Engineer: The target is a DUF3037 domain-containing protein from Bacteroidota: MQEKNLYEYAIIRLLPNVEREEFLNVGLILFCKHKKFIKVAFEVDENRLKAFATIDVDFIKRNLLAFQQIANADKDAGLVATFDLPSRFRWLTAMRSSMIQTSRPHPGMCADLEKTFDRIYAQLVSQMEE

The starting binder is a nanobody, numbered sequentially along its chain: EVQLVESGGGLVQPGGSLRLSCAASGRTDSVYLSGWFRQAPGKGRELVASIASGGDFTYYPDSVEGRFTISRDNAKRMVYLQMNSLRAEDTAVYYCAAQAGHPFVDSTIYWGQGTQVTVSS

How does it sit?

Analyst: Every structure and outcome here is computed, not measured. In CDR3, F104 packs against target F67, W91, L92, M95 and I100. Binder L33 touches target W91, while framework residues F37, L47 and W111 cover target L79 and F83. Binder D56 and D62 form salt bridges with target R96 and K33, respectively.

Engineer: Would L33N+F57Y+P103T make the complex more or less stable?

Analyst: Less stable, by prediction. These binder positions start against target W91, A94 and M95, but the variant has no reliable pose. Each edit adds polarity, which may suit that greasy surface poorly.

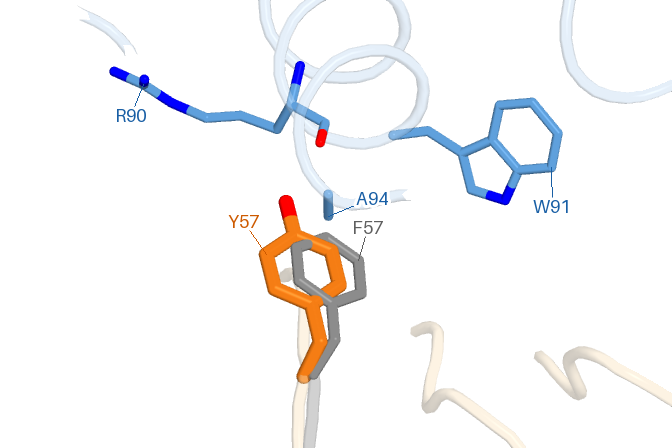
F57Y overlaid on the earlier pose near target R90, W91 and A94, with the old side chain gray, the new orange and the target blue. Dashes in these pictures mark polar contacts in a single prediction; the discussion ignores those that don't recur across predictions.

Engineer: What happens to binding with D56I+Y59R+V105L?

Analyst: It is predicted to weaken, again without a trustworthy pose. D56I removes the charge pairing with target R96, and Y59R puts a positive charge near target R90. Either could hurt.

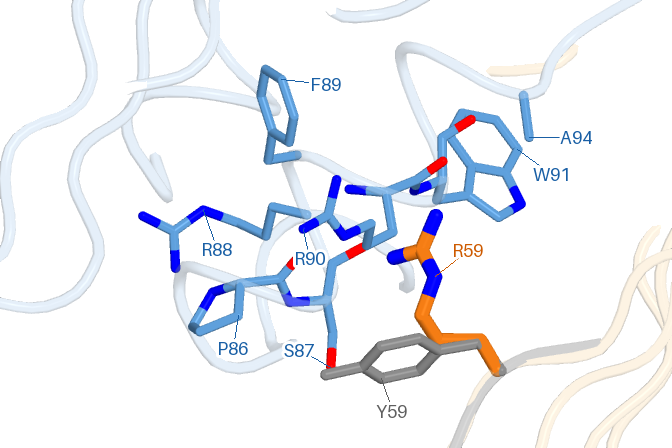
Y59R overlaid on the earlier pose near target S87, R90 and W91.

Engineer: Is D106P bad news for binding?

Analyst: No, predicted binding rises, making this the incumbent, our best design so far. Neither side chain steadily touches the target, so proline may act by stiffening CDR3. Binder Q99 gains target G78 and L79, and F104 gains target R96, while P103 leaves target M95.

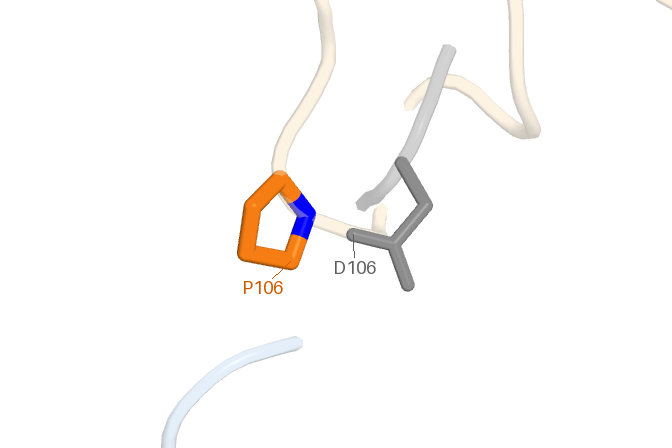
D106P, with no target residue close enough to draw.

Engineer: With D29S+Y59I+Q99E added, is the complex more or less stable?

Analyst: Much more stable in the model, and all three carry forward. Binder Y59, by now against target F83 and D84, gives way to an isoleucine on target S87 and W91. E99 keeps glutamine's packing and its hydrogen bond to the backbone of target L79, and position 29 makes no steady contact. A compact hydrophobe plausibly suits the tryptophan, but the credit is shared.

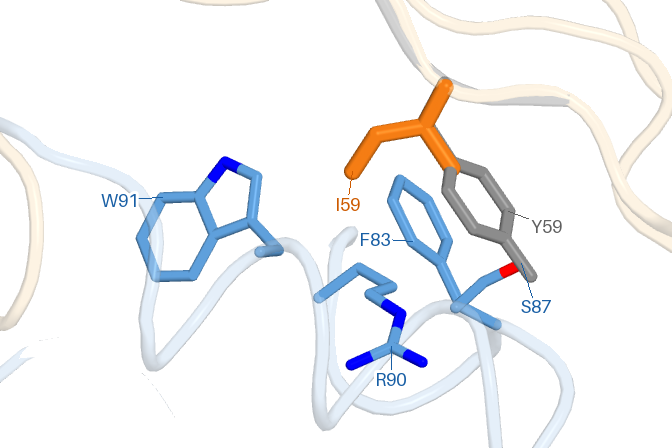
Y59I near target F83, S87, R90 and W91, with the old binder overlaid on the new pose.

Engineer: Where does L33F+F57Y+I109V take binding?

Analyst: Sharply down, in the prediction. Binder F33 reaches further, to target F83 and W91, and Y57 trades W91 for packing and a hydrogen bond at target R90. But V109 loses target G78, and binder A97 and P103 lose their packing. New contacts need not mean a better fit.

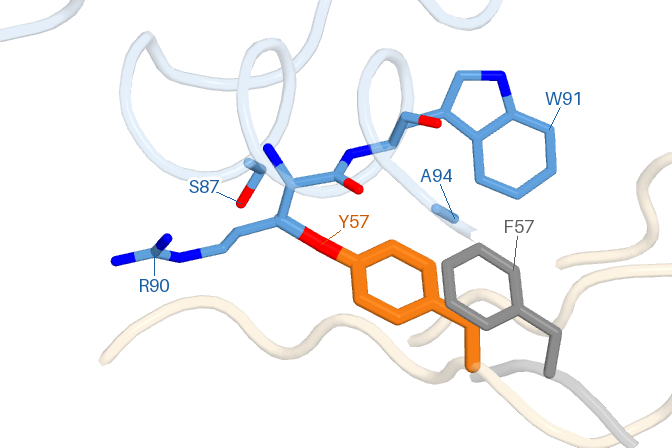
F57Y near target R90, W91 and A94.

Engineer: Does L33E+F57Y+A98Y+F104I spell trouble?

Analyst: Yes, predicted binding suffers badly, and no dependable pose emerges. Likely costs are a charge beside target L79 and the loss of the F104 ring from its pocket around target F67, I70 and L92.

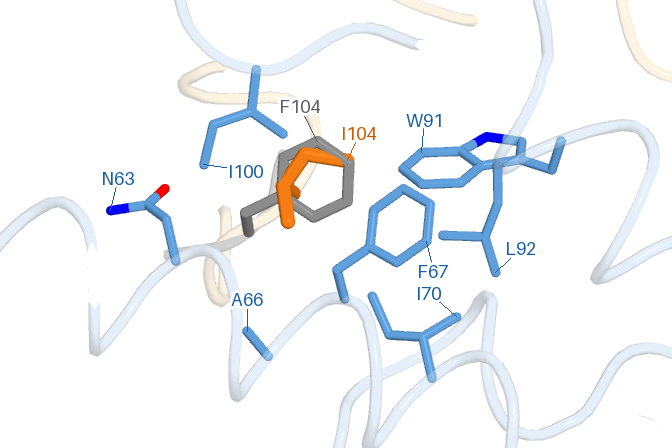
F104I near target F67, I70, W91 and L92.

Engineer: Would S53M+I59Y+A100S+F104G steady the complex or unsettle it?

Analyst: The model makes it far less stable, in a different pose. Binder G104, with no side chain to fill the pocket, only grazes target F59. Binder Y59 meets target R90 instead of S87 and W91, and positions 53 and 100 make no steady contact.

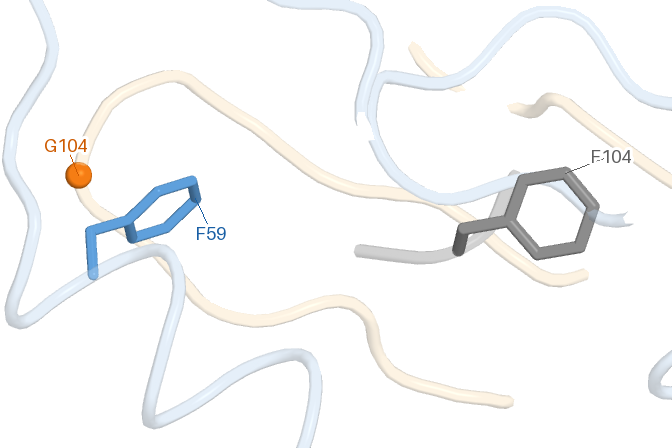
F104G near target F59, with the old binder overlaid on the new pose.

Engineer: What does V31T+I59Y+P103I+F104Y do to binding?

Analyst: Predicted binding falls steeply, and the pose changes. Of the pocket contacts, binder Y104 keeps only target F67 and I100. I103 moves from target W91 to F59, and binder Y59 again lacks W91. Position 31 stays out of contact.

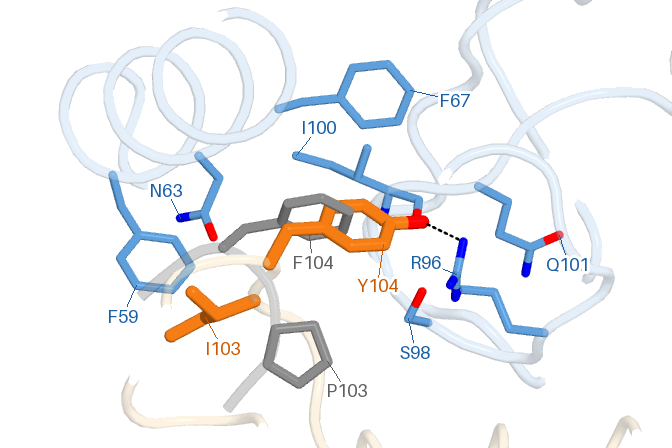
F104Y and P103I near target F59, F67 and I100.

Engineer: Is L33Y+A97G+E99Q+F104Y a setback?

Analyst: Yes, a large predicted one. Binder Y104 keeps much of the pocket and hydrogen-bonds to target R96, but loses N63 and I70. Y33 moves from target L79 to F83 and W91, G97 loses L79, and Q99 loses target G78. Thinner coverage around L79 may matter as much as the added hydroxyls.

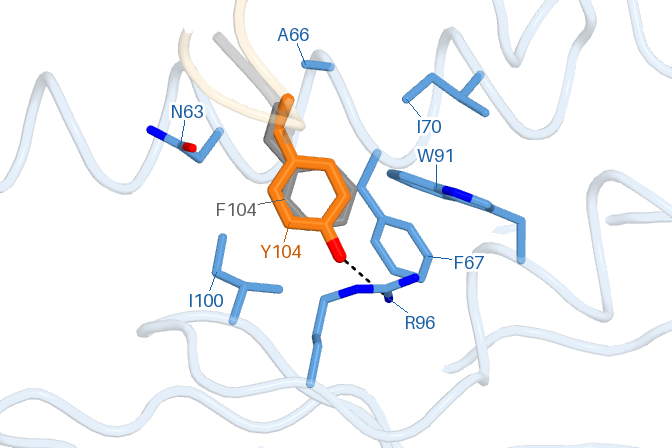
F104Y near target F67, I70, W91 and R96.

Engineer: Is the complex more or less stable with Y32F+L33R+F57K?

Analyst: Far less stable, as computed, with no credible pose. Positive charges replace hydrophobes that rest on target L79, W91 and A94, and target R90 and R96 may repel the lysine.

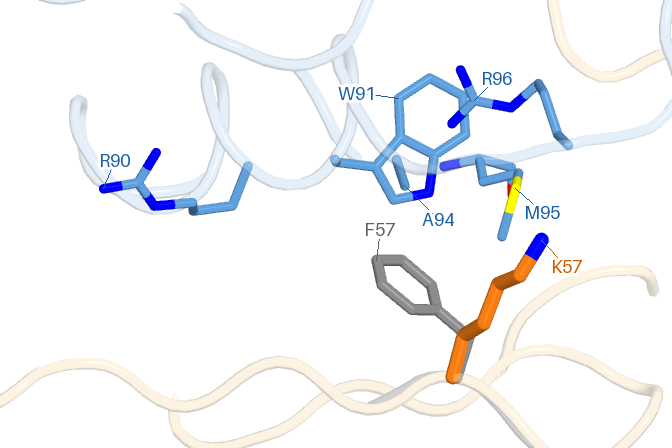
F57K overlaid on the earlier pose near target R90, W91 and R96.

Engineer: What happens with Y32L alone?

Analyst: Predicted binding gets much weaker. The tyrosine only brushes target W91, so direct contact hardly explains this. It may support CDR3, since P103 loses target W91 and F104 loses target N63, although H102 gains target F59.

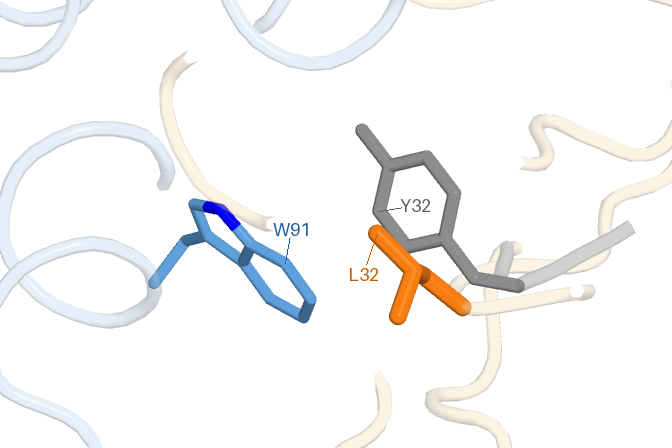
Y32L near target W91.

Engineer: Does F104Q hurt binding?

Analyst: Yes, it is expected to suffer. Glutamine hydrogen-bonds to target S98 but gives up the pocket packing, and binder P103 loses target W91. This lone edit suggests that a polar contact cannot replace the buried ring.

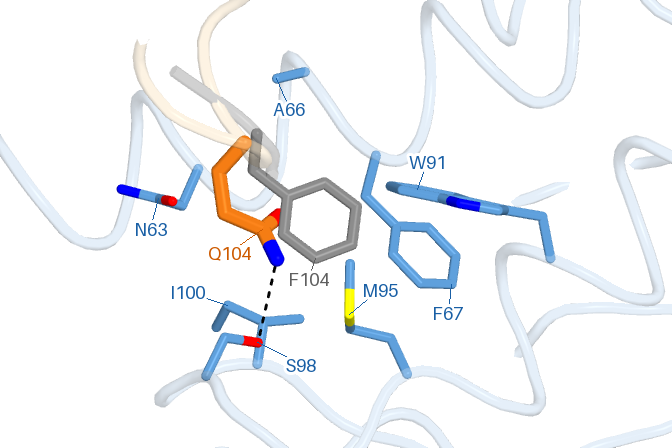
F104Q near target F67, W91, S98 and I100.

Engineer: Would S50P+F57V+P103E+F104I raise or lower stability?

Analyst: Lower it greatly, the model says, and the pose shifts. Binder P50 leaves target F83 for A94, V57 loses steady contact, and E103 sits against the nonpolar target F59. I104 makes a backbone hydrogen bond with target N63 but packs only on I100, apparently underfilling the pocket.

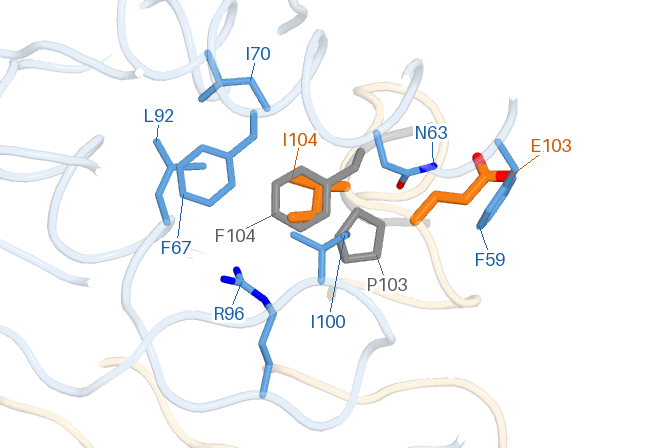
F104I and P103E near target F59, N63 and I100.

Engineer: How does binding respond to L33Y+F57S+P103A?

Analyst: It drops heavily in the prediction, with no convincing pose. Binder positions 57 and 103 both lie on target W91 in the incumbent, so shrinking them plausibly strips its cover.

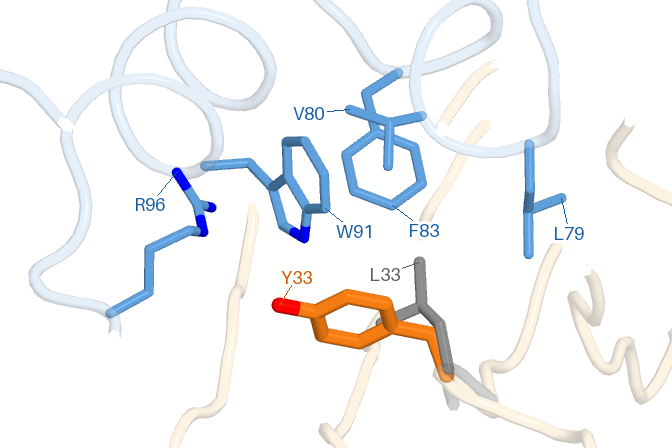
L33Y overlaid on the earlier pose near target L79, F83 and W91.

Engineer: Is Y32L+S53G+P103L+V105I bad news?

Analyst: No, predicted binding rises, and this becomes the incumbent. Binder L103 leaves target W91 to pack against F59, N63 and M99, while I105 settles on target R62 and N63, where valine made only glancing contact. Binder F104 and Y60 gain backbone hydrogen bonds with target N63 and R90, respectively, though A97 loses target L79. L32 and G53 make little or no contact. The larger CDR3 hydrophobes may offset Y32L, which is costly alone, but no edit is isolated here.

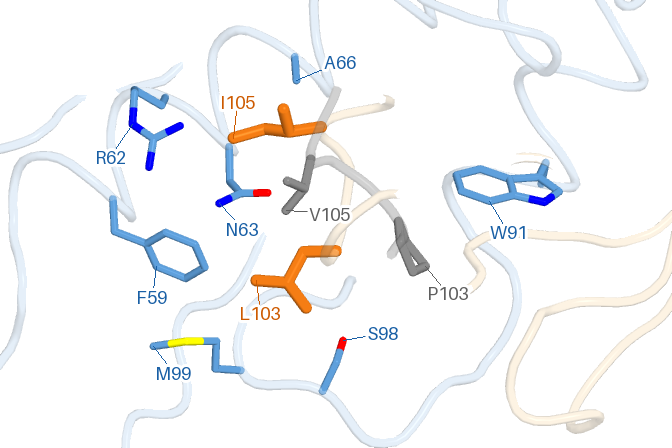
P103L and V105I near target F59, R62, N63 and M99.

Engineer: Does L33I+F57W+I59V leave the complex more or less stable?

Analyst: Much less stable, by prediction. Binder I33 packs more firmly on target V80, F83 and W91, and V59 keeps isoleucine's partners. However, W57 retains target A94 while losing W91 and R96, and binder Y60 loses its hydrogen bond. The larger ring may fit poorly.

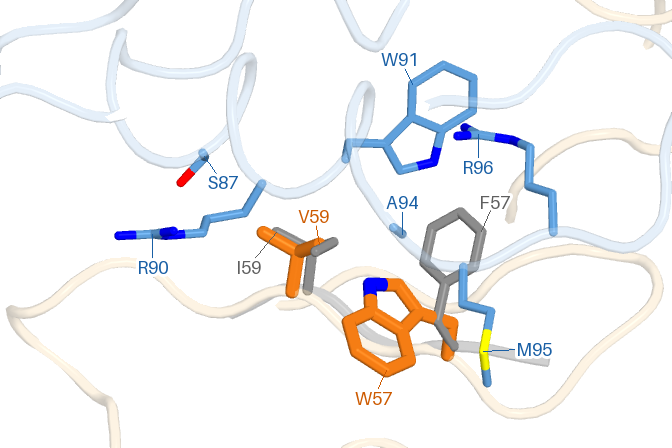
F57W and I59V near target S87, R90, W91 and A94.

Engineer: Which design is best overall?

Analyst: The incumbent, carrying D29S+Y32L+S53G+Y59I+Q99E+P103L+V105I+D106P. It is predicted to bind far better than the start, with a confidently modelled interface.

Its sequence is: EVQLVESGGGLVQPGGSLRLSCAASGRTSSVLLSGWFRQAPGKGRELVASIAGGGDFTIYPDSVEGRFTISRDNAKRMVYLQMNSLRAEDTAVYYCAAEAGHLFIPSTIYWGQGTQVTVSS

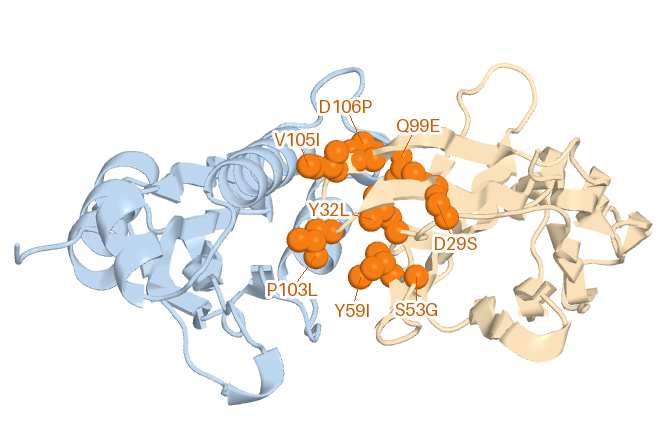
The whole final complex, with the target pale blue, the binder pale orange and the changed side chains as orange spheres.

Engineer: What does this target want from a binder?

Analyst: The predictions favor phenylalanine at binder 104, buried among target F67, I70, W91, L92 and I100. They favor aliphatic neighbors at 103 and 105 against target F59, R62 and N63, then proline at 106. Binder F57 and I59 cover target W91, while F37, L47, I109 and W111 cover target L79 and F83. Polar support comes from binder E99 bonding to the backbone of target L79, and D62 pairing with target K33 and R90.

They disfavor polar or smaller side chains at binder 104, and Y32L on its own. Every variant replacing binder L33 or F57 also fares worse, though always alongside other edits, so keeping those two is a more tentative preference.